User: What surface does this minibinder cover on 3-dehydroquinate dehydratase from a Saprospiraceae bacterium?
Target: MSTINIINGPNLNEVGIRETSVYGKANLNQYLNKLKEENFEINIEIFQSNHEGEIIQHLQKIKDSSLGIIINPAAYTHTSIGIRDALAIQSCPIIEIHISKISDREDFRHTSLMKDYAWSYIEGYGIDGYRIALERIKELSAIKSR
Starting binder: MTREEYRRLLREYLAEVGAPTEEYTEEELEAVISLAADMIVEMDLDEEGLRRFAYNLGKQMAHYARLAEEARRQQ

Expert: It covers a patch running from the target's loops around Leu67, Pro93 and Trp119, past the strand bearing Tyr121, to the helix holding Leu140, Ile143 and Lys144. The binder meets it with helices 2 and 3 and a loop. All structures and outcomes here are computed, with no experimental check.

User: How does the first trial, p.Glu23His, p.Phe53Asn and p.Gln60Glu, alter recognition of the target?

Expert: Predicted recognition worsens greatly, and no reliable complex emerges. In the starting binder, Glu23 forms a backbone hydrogen bond to target Lys144, while Phe53 and Gln60 lie against target Trp119, Gln60 also hydrogen-bonding to it. Losing an aromatic ring and adding charge there may be costly, but the effects cannot be separated.

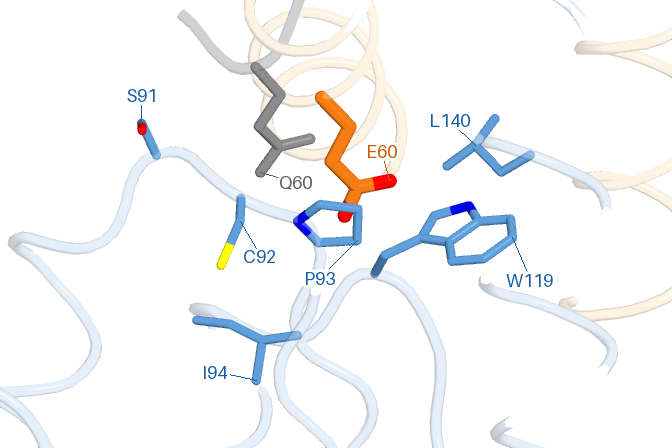
The p.Gln60Glu site near target Cys92, Pro93 and Trp119, with the old side chain gray, the new one orange and target residues blue. The close-ups each come from a single predicted structure, whose polar contacts are dashed; the discussion ignores those that don't recur across predictions.

User: Do p.Tyr24Ile, p.Val32His and p.Leu57Phe leave binding better or worse than in the starting design?

Expert: Much worse, by prediction, with no dependable placement. The original side chains rest on target Lys144, Ile143 and Trp119, respectively. The bulkier replacements in helices 2 and 3 might crowd those contacts.

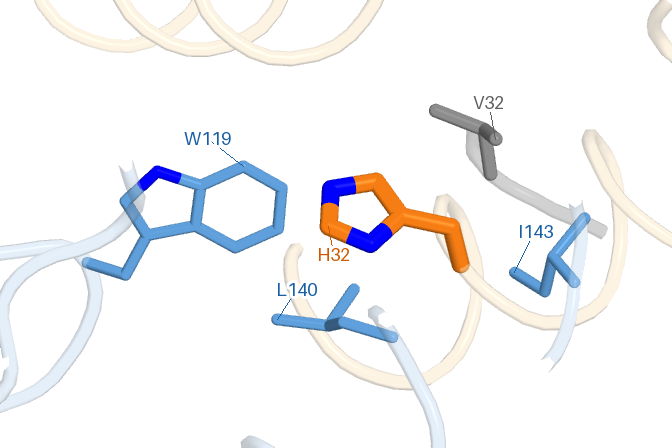
The p.Val32His site, overlaid on the earlier pose, with target Trp119, Leu140 and Ile143.

User: Would swapping in p.Arg52Met, p.Tyr64Val and p.Ala65Tyr improve the design?

Expert: No, it is a large predicted setback, leaving the pose uncertain. In helix 3, Arg52 has a salt bridge with target Asp116, Tyr64 spans target Leu67, Pro93, Leu140 and Ser141, and Ala65 grazes target Lys144. Methionine lacks the charge and valine the reach, so either could matter.

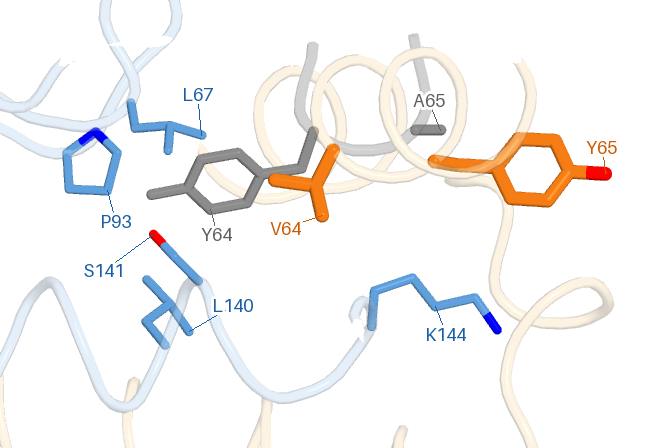
The p.Tyr64Val and p.Ala65Tyr sites with target Leu67, Pro93, Leu140 and Lys144.

User: Does p.Lys59Ile compromise binding?

Expert: No, predicted binding improves, and this becomes the best design so far. Lys59, in helix 3, only brushes target Ala88, Gln90 and Ser91, whereas isoleucine settles against Ser91. A compact nonpolar group may suit this loop better than a flexible, charged one. Elsewhere, binder Met43 gains contact with target Ala118 and Trp119, although Arg52 loses its salt bridge.

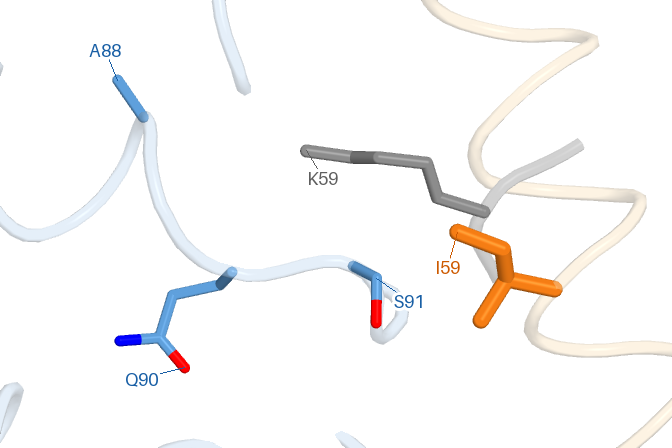
The p.Lys59Ile site with target Ala88, Gln90 and Ser91.

User: With Ile59 carried forward, is binding lost with p.Arg72Glu?

Expert: Yes, predicted binding declines. Neither side chain at this helix 3 position keeps contact with the target. Binder Met43 leaves target Lys115, Ala118 and Trp119 while other contacts form, but the link to the charge reversal is unclear.

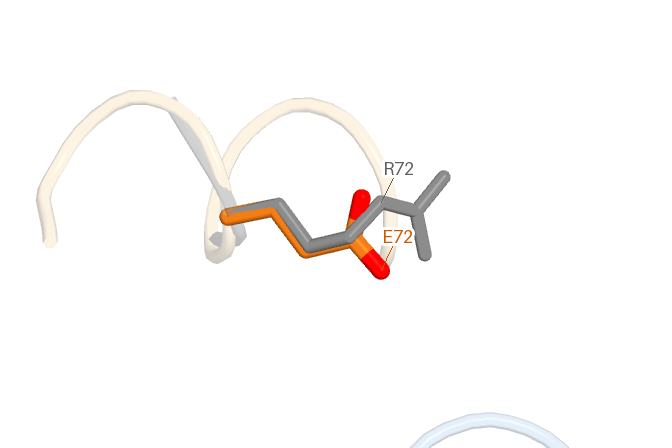
The p.Arg72Glu site, with the old binder overlaid on the new pose and no target residue close enough to draw.

User: How do p.Glu28Trp, p.Ala31Lys and p.Arg52Met alter recognition?

Expert: Predicted recognition falls sharply, with no trustworthy pose. In helix 2, Glu28 pairs with target Lys144 and, like Ala31, touches target Ile143, while Arg52 now rests on target Tyr117. Removing the acid and adding a lysine plausibly disfavors this positively charged spot.

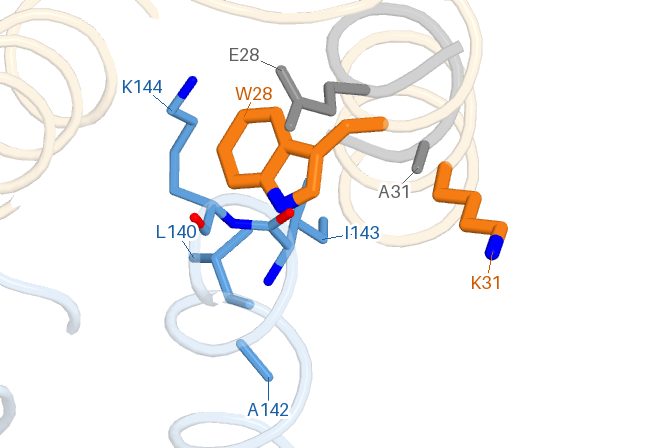
The p.Glu28Trp and p.Ala31Lys sites, overlaid on the earlier pose, with target Ile143 and Lys144.

User: Tell me whether p.Glu42Tyr binds better or worse than the best design so far.

Expert: Worse, in the prediction. Glu42, in helix 2, skims target Tyr121, and tyrosine finds no lasting partner. Neighboring Met43 also loses contacts, so the ring may disturb this region without adding useful packing.

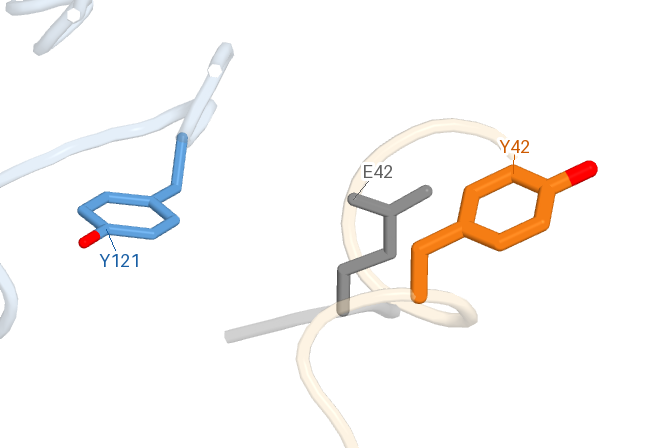
The p.Glu42Tyr site with target Tyr121.

User: Would p.Tyr24Ile, p.Phe53Met and p.Glu70Pro be an improvement?

Expert: No, they bring a major predicted setback and no convincing complex. The aromatic rings against target Lys144 and Trp119 both go. Glu70 has no stable target contact, but proline could disrupt helix 3.

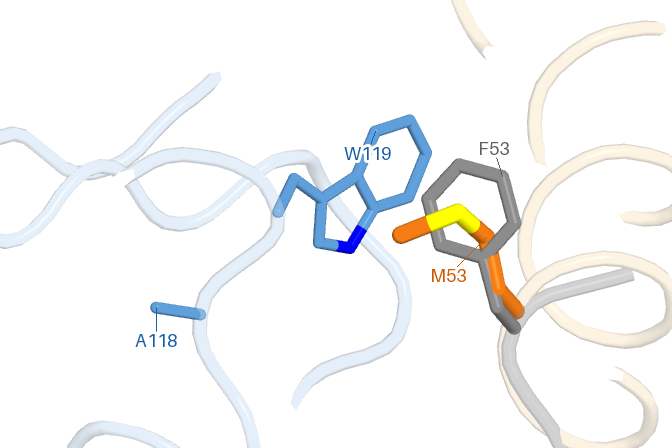
The p.Phe53Met site, overlaid on the earlier pose, with target Ala118 and Trp119.

User: Does p.Tyr24Ser compromise binding?

Expert: Yes, severely in the prediction, and the pose becomes unreliable. This lone substitution removes the loop's ring from target Lys144. Tyrosine probably offers a broad face for lysine's hydrocarbon stem, which serine cannot supply.

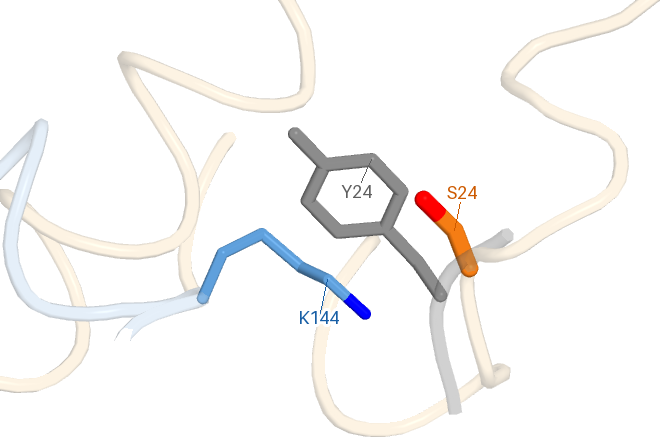
The p.Tyr24Ser site, overlaid on the earlier pose, with target Lys144.

User: Is binding lost with p.Glu23Lys, p.Glu28Tyr and p.Ile40Met?

Expert: Yes, predicted binding drops steeply, without a credible pose. Both glutamates engage target Lys144, while Ile40 in helix 2 just grazes target Trp119. Trading the acids for a base and a neutral ring could weaken attraction to that lysine, though no single cause is isolated.

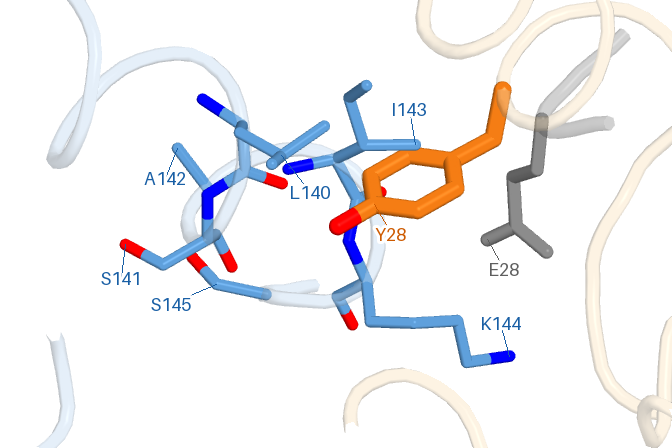
The p.Glu28Tyr site, overlaid on the earlier pose, with target Ile143 and Lys144.

User: How does p.Glu70Arg alter recognition?

Expert: Predicted recognition worsens greatly, and the placement is uncertain. Glu70 has no regular target partner, so contacts do not explain this. Evidently a design can lose its predicted pose without a contacting residue being replaced.

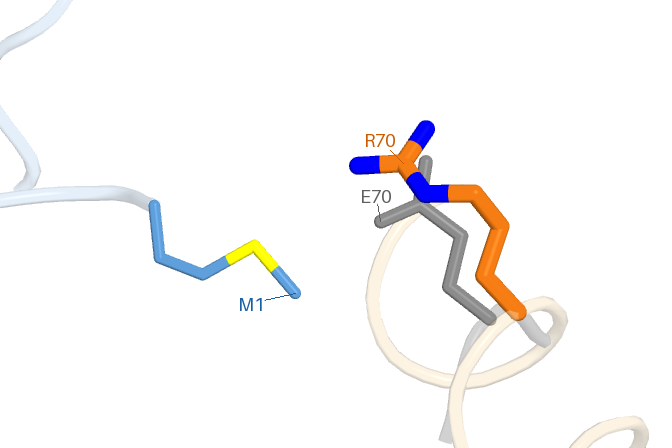
The p.Glu70Arg site, overlaid on the earlier pose, with target Met1.

User: Do p.Val32Ile, p.Tyr64Leu and p.Ala65Arg leave binding better or worse?

Expert: Far worse, as modelled, with no settled pose. Val32 touches target Ile143, and Tyr64 now covers target Leu67, Leu140, Ser141 and Lys144. Leucine may fill that space poorly, and arginine replaces an alanine right beside the target's positive Lys144.

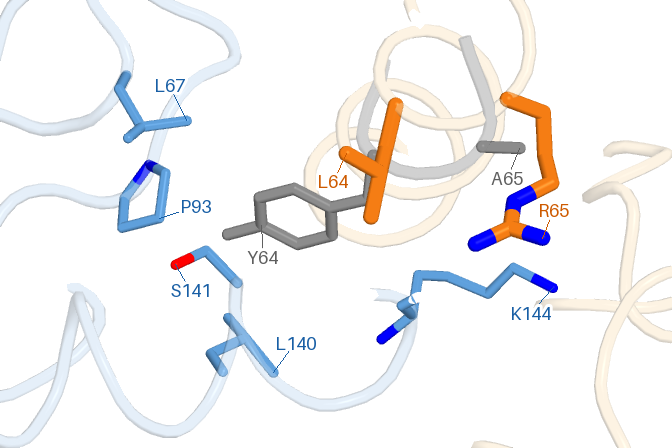
The p.Tyr64Leu and p.Ala65Arg sites, overlaid on the earlier pose, with target Leu67, Leu140 and Lys144.

User: Would swapping in p.Ile40Val, p.Phe53Ala and p.Gln60Arg help?

Expert: No, the predicted setback is large, with no reliable complex. Ile40 and Phe53 both shrink beside target Trp119. Gln60 lies on target Cys92 and Pro93 and hydrogen-bonds to the backbone of target Leu67, a setting that may not accommodate arginine.

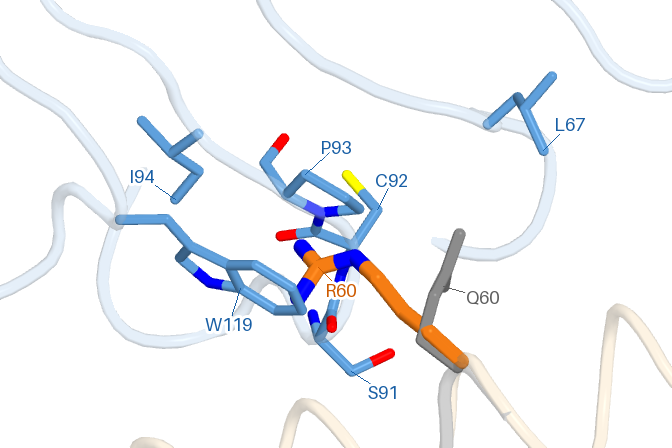
The p.Gln60Arg site, overlaid on the earlier pose, with target Leu67, Cys92 and Pro93.

User: Does p.Gln75Asp compromise binding?

Expert: Yes, predicted binding weakens. The binder's terminal residue has no persistent target contact in either form. Met43 leaves target Trp119 and Gln60 loses its hydrogen bond, but why is unclear.

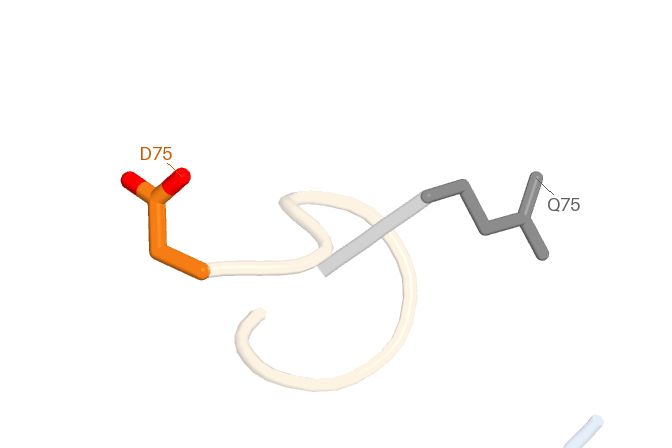
The p.Gln75Asp site, with the old binder overlaid on the new pose and no target residue close enough to draw.

User: Is binding lost with p.Leu57Glu?

Expert: Yes, predicted binding declines heavily, leaving no dependable pose. Leu57 presses against target Trp119 from helix 3. Glutamate would probably have to shed water in this nonpolar contact, which is costly for a charged group.

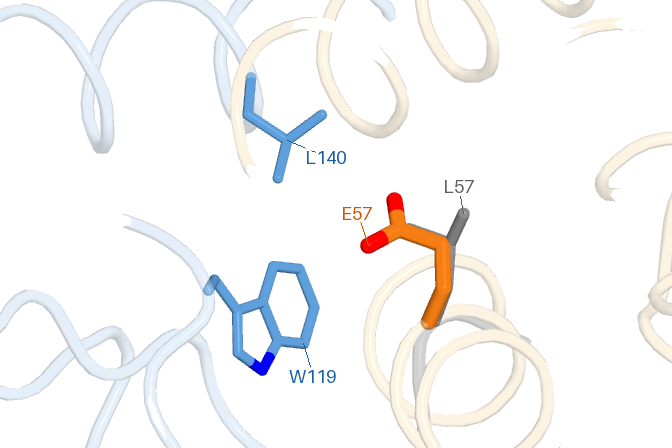
The p.Leu57Glu site, overlaid on the earlier pose, with target Trp119 and Leu140.

User: How does p.Phe53Leu alter recognition?

Expert: Predicted recognition is much poorer, and the pose is doubtful. Phe53 lies against target Trp119, and leucine is also nonpolar, so ring shape or size appears to matter. That fits the earlier variants with asparagine, methionine or alanine here.

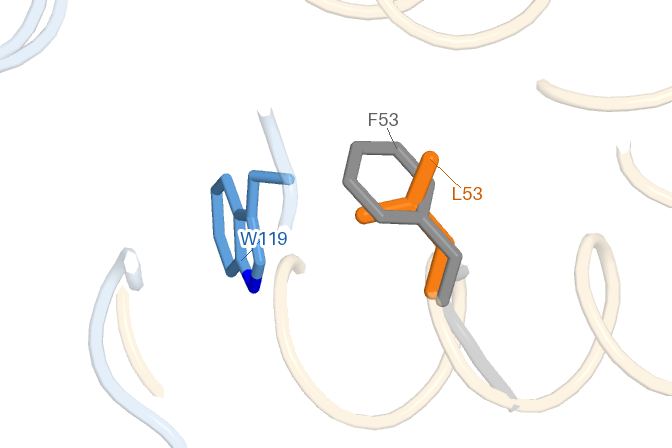
The p.Phe53Leu site, overlaid on the earlier pose, with target Trp119.

User: Tell me whether p.Met39Asn, p.His63Phe and p.Tyr64Phe leave binding better or worse.

Expert: Better, by prediction, making this the best design so far. In helix 2, Met39 touches target Ile95 and Trp119, whereas Asn39 hydrogen-bonds to the Trp119 backbone and rests on Trp119 and Ser120. In helix 3, His63's hydrogen bond to target Ser2 gives way to Phe63 lying across target Leu67, Ser91 and Cys92. Phe64 keeps tyrosine's packing and adds target Pro93. Binder Glu42 also gains a salt bridge with target Arg136. Backbone pairing and wider nonpolar coverage may both help, but no substitution can take sole credit.

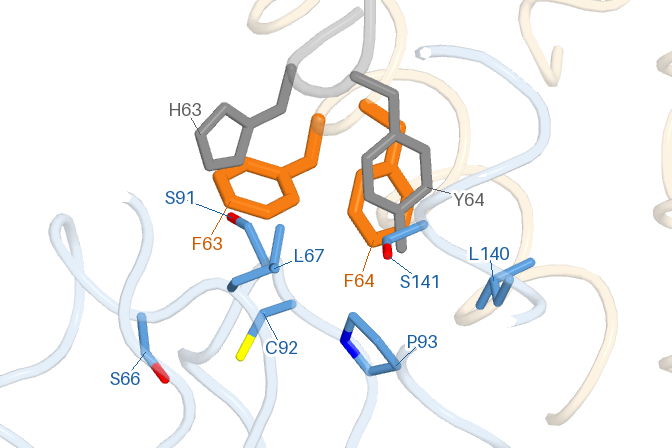
The p.Tyr64Phe and p.His63Phe sites with target Leu67, Ser91, Cys92, Pro93 and Leu140.

User: Keeping those substitutions as the base, would p.Met43Asp, p.Asn56Phe and p.Phe64Tyr improve it?

Expert: No, it is a large predicted setback. Met43's packing against target Lys115 and Tyr121 becomes an aspartate salt bridge to Lys115. In helix 3, Asn56's hydrogen bond to the target Asp116 backbone gives way to phenylalanine touching target Tyr117. Tyr64 bonds to the target Leu67 backbone but leaves Lys144, and Asn39 trades its backbone bond for others. The new interactions apparently fail to repay the losses.

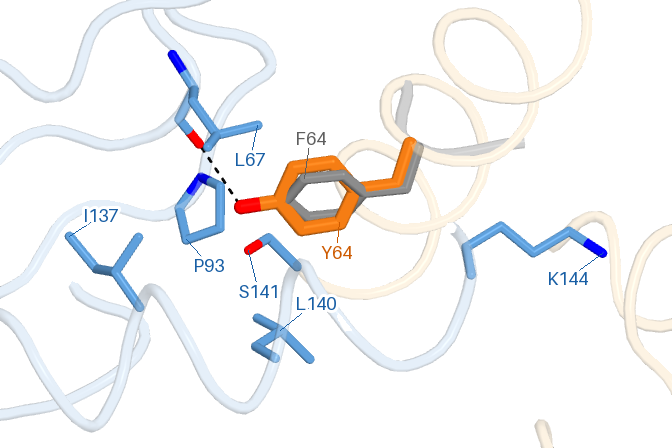
The p.Phe64Tyr site with target Leu67, Pro93, Leu140 and Lys144.

User: Do p.Tyr24Leu, p.Asn39Arg and p.Phe63His compromise binding?

Expert: Yes, greatly in the prediction, with no trustworthy pose. Tyr24's ring on target Lys144, Asn39's amide at target Trp119 and Phe63's cover over target Leu67 are all replaced. Arginine may be too long here, though losing Tyr24 could suffice, as the serine variant suggests.

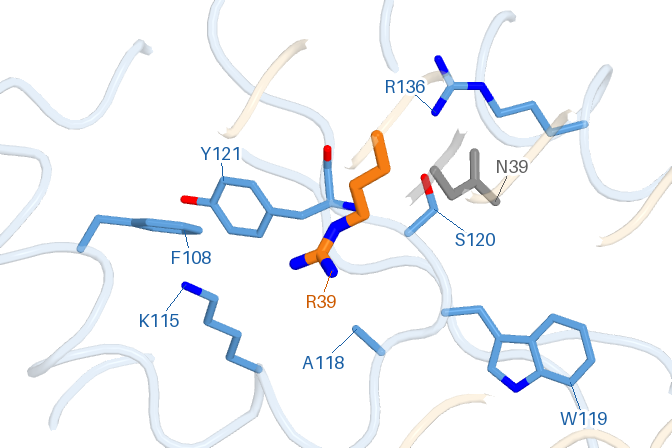
The p.Asn39Arg site with target Lys115, Trp119, Ser120 and Arg136.

User: Which design is best overall?

Expert: The one carrying p.Met39Asn, p.Lys59Ile, p.His63Phe and p.Tyr64Phe. Its predicted binding is far better than the start's, and its interface is modelled with confidence.
Final binder: MTREEYRRLLREYLAEVGAPTEEYTEEELEAVISLAADNIVEMDLDEEGLRRFAYNLGIQMAFFARLAEEARRQQ

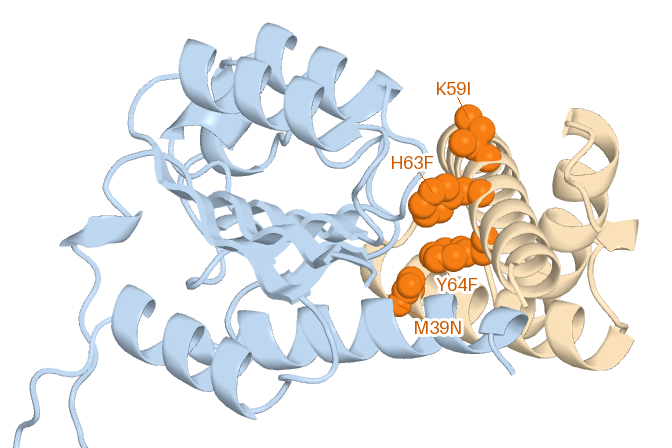
The final complex, with the target pale blue, the binder pale orange and side chains that differ from the start as orange spheres.

User: What does this target want from a binder?

Expert: The predictions favor surrounding target Trp119 with an aromatic Phe53 and a nonpolar Leu57. At target Lys144 they favor Tyr24's ring, and across from target Ser91, a compact Ile59. Single substitutions support these choices.

Less certain, because they change only in groups, are Phe63 and Phe64 over the target's Leu67 and Pro93 patch, Asn39 and Asn56 pairing with target backbone, neutral Gln60 on target Pro93, Glu28 pairing with target Lys144, and small Ala31 and Val32 against target Ile143. Binder Glu42 and Arg52 supply charges opposite target Arg136 and Asp116.

The predictions disfavor shrinking the rings at binder positions 24 and 53, putting an acid at 57 or tyrosine at 42, and probably adding positive charge near target Lys144. Even at the noncontacting positions 70, 72 and 75, the charge changes tried weaken predicted binding.